Side-chain swaps in a minibinder against Pseudomonas CsrA

The target was the carbon storage regulator CsrA from Pseudomonas, an RNA-binding protein that controls translation. The site was a stretch of strands rich in isoleucine, together with a neighbouring helix and the loops around them. An 84-residue minibinder lay against it through its second and third helices.

Target sequence, possibly one domain of the protein: MGLVLTRHEGEKIILSVQDGADEQQLIEALRNSGISISISQAKFGAAKVRIDAPDAIKIMREELINVPRSEPNGQ

Starting binder: SLPAEIRFVRGQGRRMRRLAKTLSSEEFARAANRSVNAVQNRVRRRRRAGGLSDKELVRFMREVIAELNTILEANDAVFRRLSQ

Structure prediction before any mutation:
């Protein structure tokens, strides 16, 4: 199934291989469906990105994998 | 051949990085969508026709994933340029 994300400047999407997926799982998944990306313009300088990828491919929003810088007063 | 397939995919990435410097976001989106479709169609044809071992297919797939990430990063660069 597809995933649709609205992305603003600096909000990157990263594709990677799911943890624990072996090479044979990747080959079979790609043989069946492959990876598809569709980009369209959204409002106010944002992009709407649709990604259809097999389960062996992890679709990550960069801001969720980056730890915000800690502030001593804001702990 | 695997080298030819990798050369094609990497060429798409270089082209998209160049276009990100000048195109509008709408123009870039259309170019990126065409590039992704061309890469995916080539992957499907190679998989169906054979001619690459399982190891070569994995290598090719990893190169395809890297180029898709390049296109996504180039798209972000378009928005950074236009926001200046």
């Amino acid at each position: 199934m597809g995933l649709v994300l609205t992305r603003h400047e600096g909000e990157k999407i990263i594709l990677s291989v799911q943890d624990g997926a072996d090479e044979q799982q990747l080959i079979e998944a790609l043989r069946n469906s492959g990876i598809s990306i569709s980009i369209s313009q959204a409002k106010f300088g944002a992009a709407k990105v649709r990604i259809d990828a097999p389960d062996a491919i992890k679709i990550m929003r960069e801001e969720l994998i980056n730890v915000p810088r800690s502030e001593p007063n804001g702990q | 051949s695997l080298p030819a397939e990798i050369r094609f995919v990497r060429g798409q990435g270089r082209r998209m990085r160049r276009l990100a410097k000048t195109l509008s976001s709408e123009e870039f989106a259309r170019a990126a969508n065409r590039s992704v479709n061309a890469v995916q169609n080539r992957v499907r044809r190679r998989r169906r026709a054979g001619g690459l071992s399982d190891k070569e297919l994995v290598r090719f797939m990893r190169e395809v994933i890297a180029e898709l990430n390049t296109i996504l990063e180039a798209n972000d660069a378009v928005f950074r340029r236009l926001s200046q």

All structures and binding effects here were computed, so however believable they look, they are predictions and not measurements. Each step applied one or more swaps to the incumbent, meaning the best design up to that point.

Step 1 was D76→Q in the third helix, where the aspartate hydrogen-bonded to the backbone of target G10 and rested against K12. The variant was level with the start by the score and was not kept. Glutamine preserved the G10 bond and added one to the backbone of target E11, which suggests that the negative charge was dispensable.

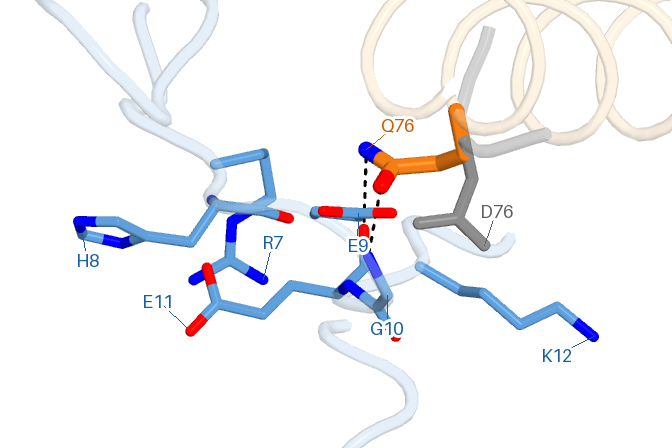
D76→Q beside target E9 to K12, with the old side chain gray, the new one orange and target residues blue. These views use one predicted model apiece and draw its polar contacts as dashes; the text goes by what most predictions agree on, which may be fewer bonds.

Step 2, V36→A, shortened a second-helix side chain that sat against target I37. Predicted binding was about the same, and the start remained the incumbent. Alanine only grazed I37, while binder Q40 picked up target G34, so the lost packing was probably minor or compensated.

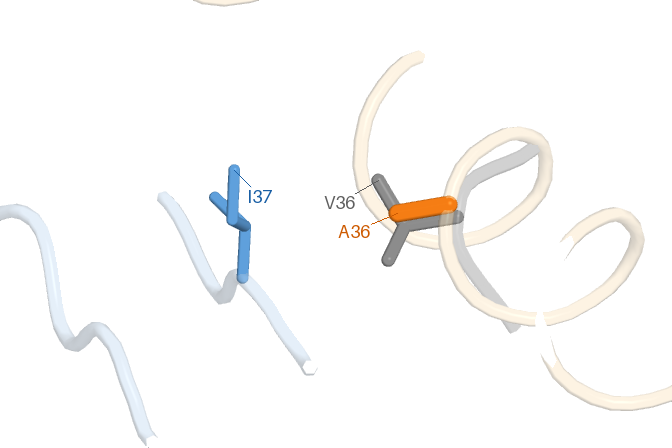
V36→A next to target I37.

Step 3 combined S25→A + E26→K, at two second-helix positions that just brushed target Q41. The score hardly moved, and neither swap was retained. Both new residues stayed at the fringe of Q41, which may be why even a charge reversal mattered so little.

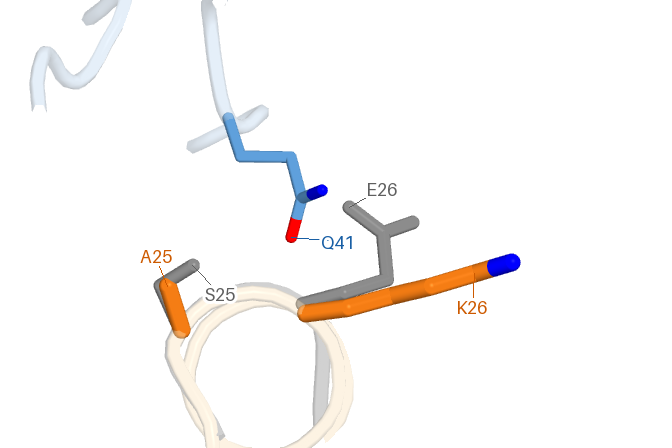
S25→A + E26→K near target Q41.

Step 4 was N33→D + I65→R. Binder N33 lay against target S38 and hydrogen-bonded to the backbone of I39, while binder I65 nestled among target L15, I35 and I57. This was a far poorer predicted binder and was discarded. It could not be placed reliably on the target. Burying arginine among hydrocarbon side chains is costly, and aspartate lacks asparagine's hydrogen-bond donor, so either swap could have been responsible.

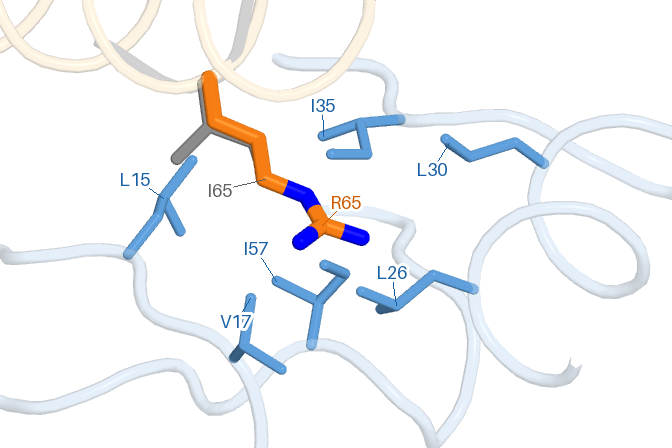
I65→R laid onto the earlier design's pose, among target L15, I35 and I57.

Step 5, F60→L, changed a third-helix residue that had no consistent contact with the target. The result was far superior by the score and became the incumbent. Leucine made no steady contact either. Elsewhere, binder S25, V36 and I71 gained packing on target A42, S36 and I37 respectively, and binder Q40 lost its packing on target I35. The smaller side chain may have let the helices settle differently, but the contacts do not directly explain so large a gain.

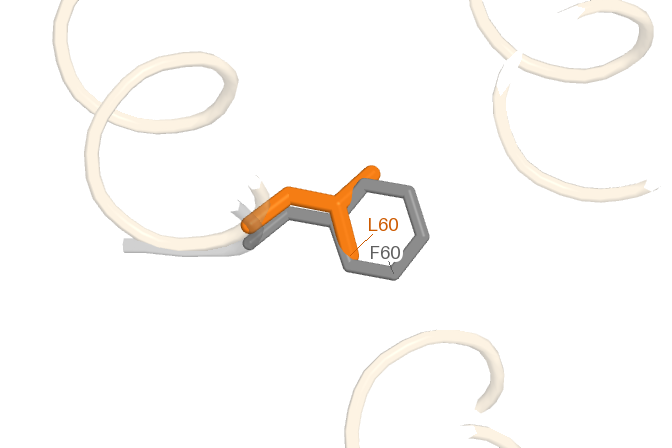
F60→L, with no target residue near enough to draw.

Step 6 paired N33→L + K55→R. The asparagine still met target S38 and the I39 backbone, and the lysine scarcely reached target E23. Predicted binding was far poorer, so the incumbent stood. No trustworthy pose emerged. Leucine's side chain cannot hydrogen-bond, which makes it a likelier cause than the conservative swap at 55, although the two were not separated.

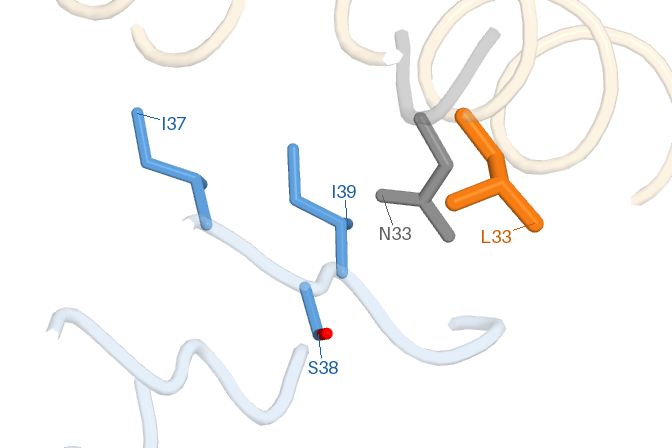
N33→L beside target I37, S38 and I39.

Step 7 was D54→N + R62→F, where the aspartate leaned on target I27 and the arginine skimmed target V17 and L26. The pair was inferior by the score and was dropped. N54 added a hydrogen bond to target R31 and F62 met target L15, but the pose shifted, and binder A29 and N33 lost their packing on target I39 and S38. The local gains apparently did not repay the loosening along that strand.

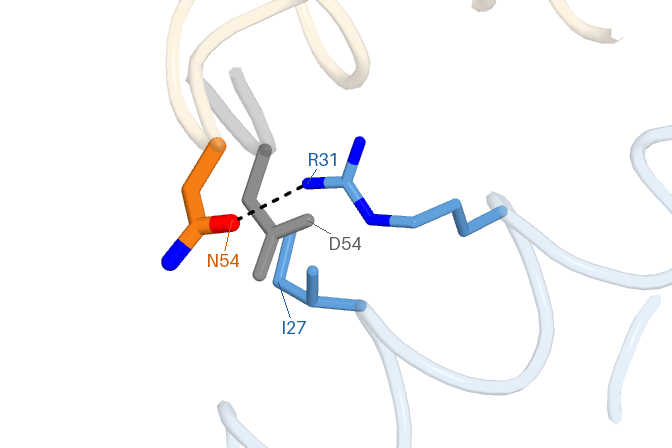
D54→N with target I27 and R31, the old binder laid onto the new pose.

Step 8 made two side chains smaller with M61→A + F79→L. The methionine touched target L30 and I35, and the phenylalanine touched target H8, E9, G45, A46 and A47. This was a better predicted binder, and both swaps were carried forward. A61 sat against target L26 and L30, and L79 kept the ring's partners except G45. Binder V43 and L60 also reached target L30, and binder D54 bonded to target Q24, though binder V36 lost its strand contacts. A closer fit to the target helix may have helped, but this step alone could credit neither swap.

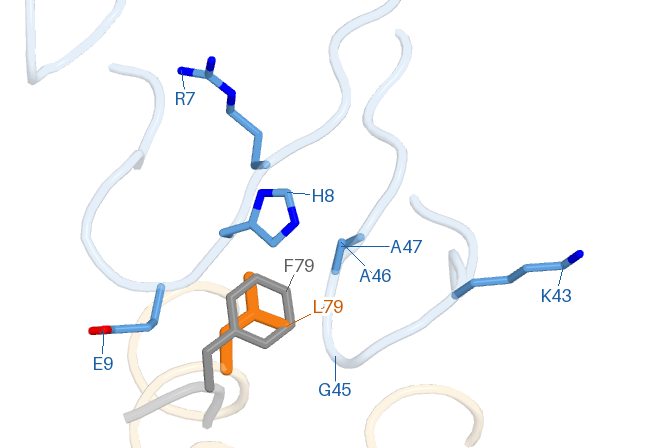
F79→L among target H8, E9, G45, A46 and A47.

Step 9, V58→Y + A61→S, replaced a valine lying on target E23 and I27 and the alanine lying on target L26 and L30. The variant proved inferior by the score and was set aside. Tyrosine added L26, but serine lost L30, as did binder V43 and L60, and the bond to target Q24 disappeared. A bulky ring and a polar hydroxyl may together have spoiled the fit against this greasy helix face.

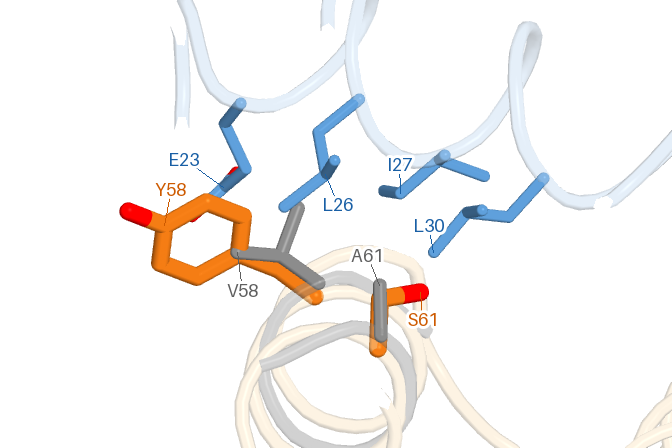
V58→Y + A61→S facing target E23, L26, I27 and L30.

Step 10 was N75→I + D76→Y. The asparagine rested on target I39, and the aspartate engaged target K12 and the G10 backbone. A far poorer predicted binder resulted, leaving the incumbent in place. I75 touched target I39 and V49, and Y76 bonded to the backbone of target E11 and I13. However, binder N33 lost both its packing and its backbone bond, which plausibly outweighed those additions.

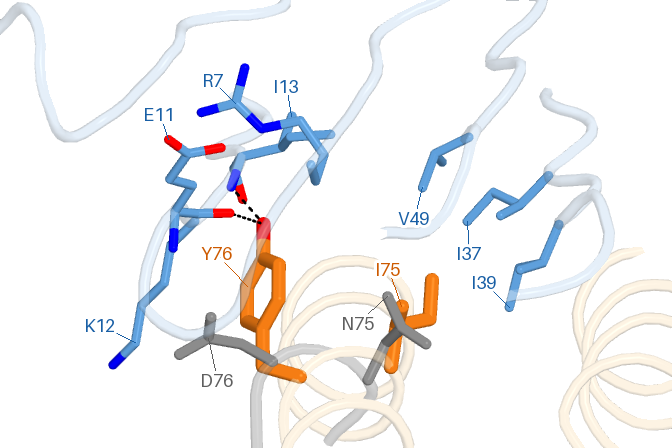
N75→I + D76→Y with target E11, K12, I13, I39 and V49.

Step 11 joined R47→A + A61→L. Binder R47 lay on target L30 with its positive charge close to target R31, and binder A61 touched target L26 and L30. The design was superior by the score and took over as incumbent. The new alanine contacted both L30 and R31, and the leucine extended to target I35. Binder R44 also settled against R31, and binder S25 bonded to target Q41. Relief of charge repulsion and fuller hydrophobic packing are both reasonable explanations, and their shares are unknown.

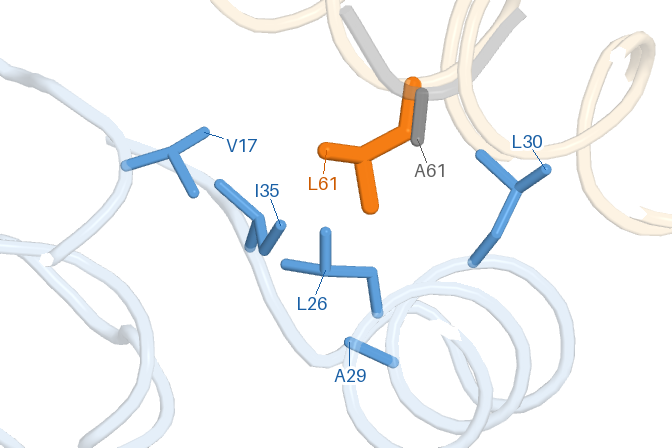
A61→L near target L26, L30 and I35.

Step 12 was E26→R + L79→P, changing a glutamate at the edge of target Q41 and a leucine that met target H8, E9 and A47. By the score it was far inferior, and it went no further. Arginine remained peripheral, while proline made no lasting target contact. Since lysine had been tolerated at 26, suspicion falls on proline, which removed packing and tends to disrupt helices.

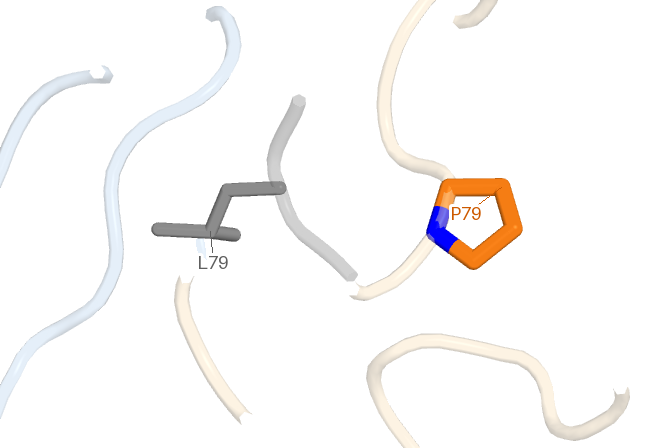
L79→P with the old binder laid onto the new pose and no target residue near enough to draw.

Step 13, L79→F, put the original ring in place of that same leucine on target H8, E9 and A47. It gave a poorer predicted binder, so leucine stayed. Phenylalanine gained target G45 and A46 but lost H8, and binder R48 lost a hydrogen bond to target N32. This single swap suggests that leucine suited the spot better than a rigid ring, and that it contributed in step 8.

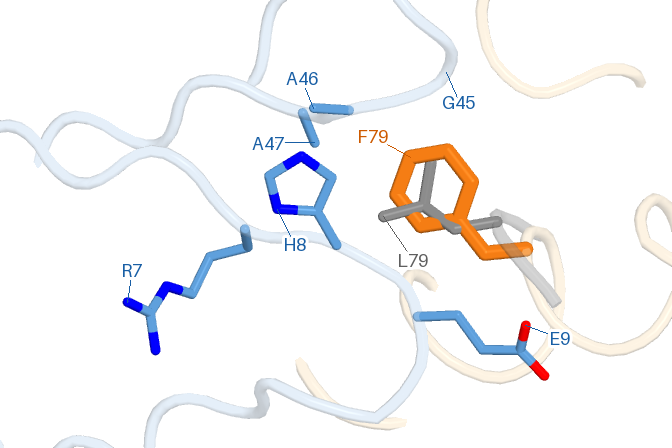
L79→F among target H8, E9, G45, A46 and A47.

Step 14 introduced V43→Y + L57→Y. Both old residues touched target L30, and the leucine also touched I27. The double swap was inferior by the score and was not adopted. Y43 moved to target G34 and the I35 backbone, Y57 held only I27, and binder A47 also came away from L30. The tyrosines were probably too large for the cluster around that target leucine.

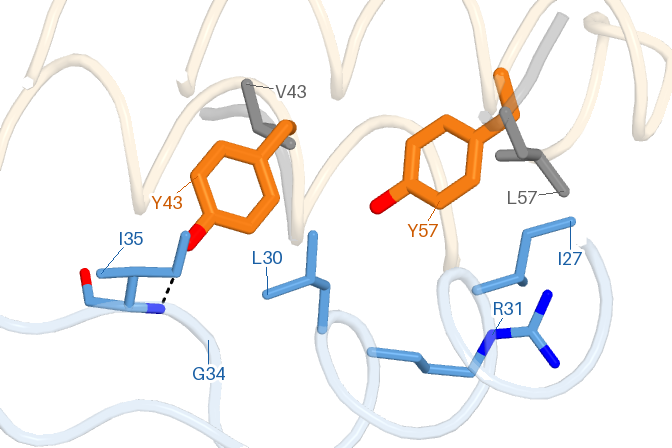
V43→Y + L57→Y around target I27, L30, G34 and I35.

Step 15 was L72→K, at a third-helix position in contact with target I13, L15 and I37. The variant was a far poorer predicted binder and was rejected. There was no dependable pose from which to read contacts. The likely cause was a charge forced onto a hydrophobic patch, where it would shed water with little in return.

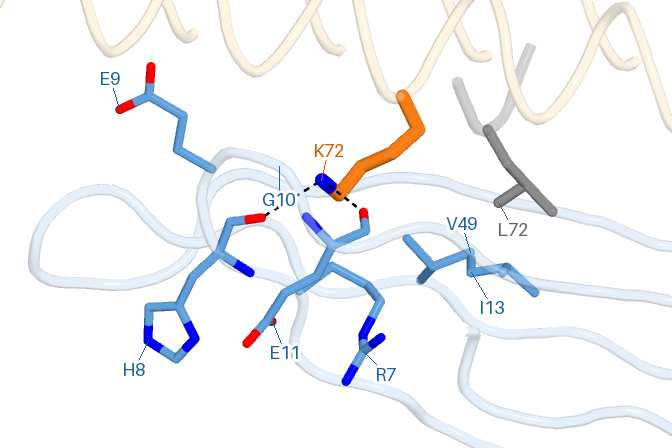
L72→K with target R7 to E11, I13 and V49.

Step 16 tried R62→H + V64→L, whose original side chains only grazed target V17 and L30 respectively. It roughly tied with the incumbent by the score, and the incumbent was retained. Histidine rested on V17, while leucine stayed at the margin of L30 and I35. Binder A47 gained a backbone bond to target R31 and binder V36 lost target S36, small changes that may have cancelled out.

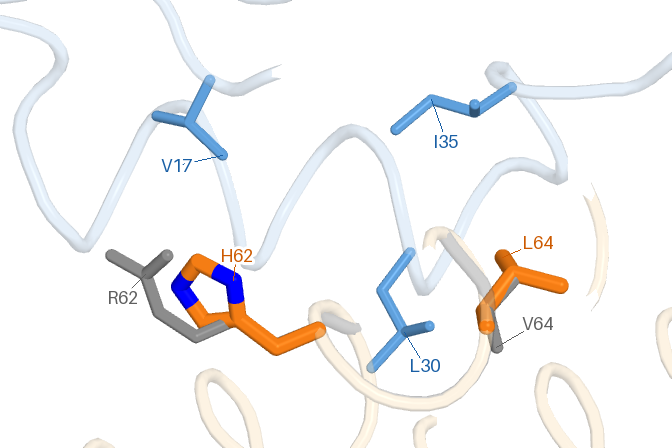
R62→H + V64→L near target V17, L30 and I35.

The best design overall was the one from step 11, which differed from the start by R47→A + F60→L + M61→L + F79→L. It was a far better predicted binder than the start, and its interface was modelled with confidence.

Final binder: SLPAEIRFVRGQGRRMRRLAKTLSSEEFARAANRSVNAVQNRVRRRARAGGLSDKELVRLLREVIAELNTILEANDAVLRRLSQ

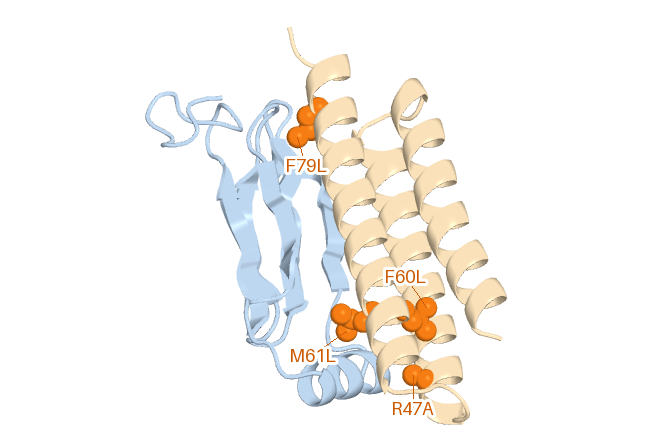
The whole final complex, with the target pale blue, the binder pale orange and the side chains that differ from the start as orange spheres.

The predictions favored a binder that covered two hydrophobic areas with aliphatic side chains. On the strands, binder I65, L68, I71 and L72 covered target I13, L15, I35 and I37. On the helix, binder V43, A47, L57, V58, L60 and L61 gathered around target L26, I27 and L30, with position 47 carrying no charge beside target R31. Leucine was preferred to phenylalanine at binder positions 60 and 79, each shown by a single swap. Among polar contacts, binder N33 on the target I39 backbone looked most worth preserving, though that evidence came from paired swaps.

Binder positions 25, 26, 36, 62 and 64 tolerated some change, and 76 accepted glutamine. The predictions argued against a charge at 72 and, less certainly because the swaps came in pairs, against a charge at 65, proline at 79 and tyrosines facing the target helix. They also disfavored bulky residues that won new contacts at the expense of those at target L30 or along target S38 and I39.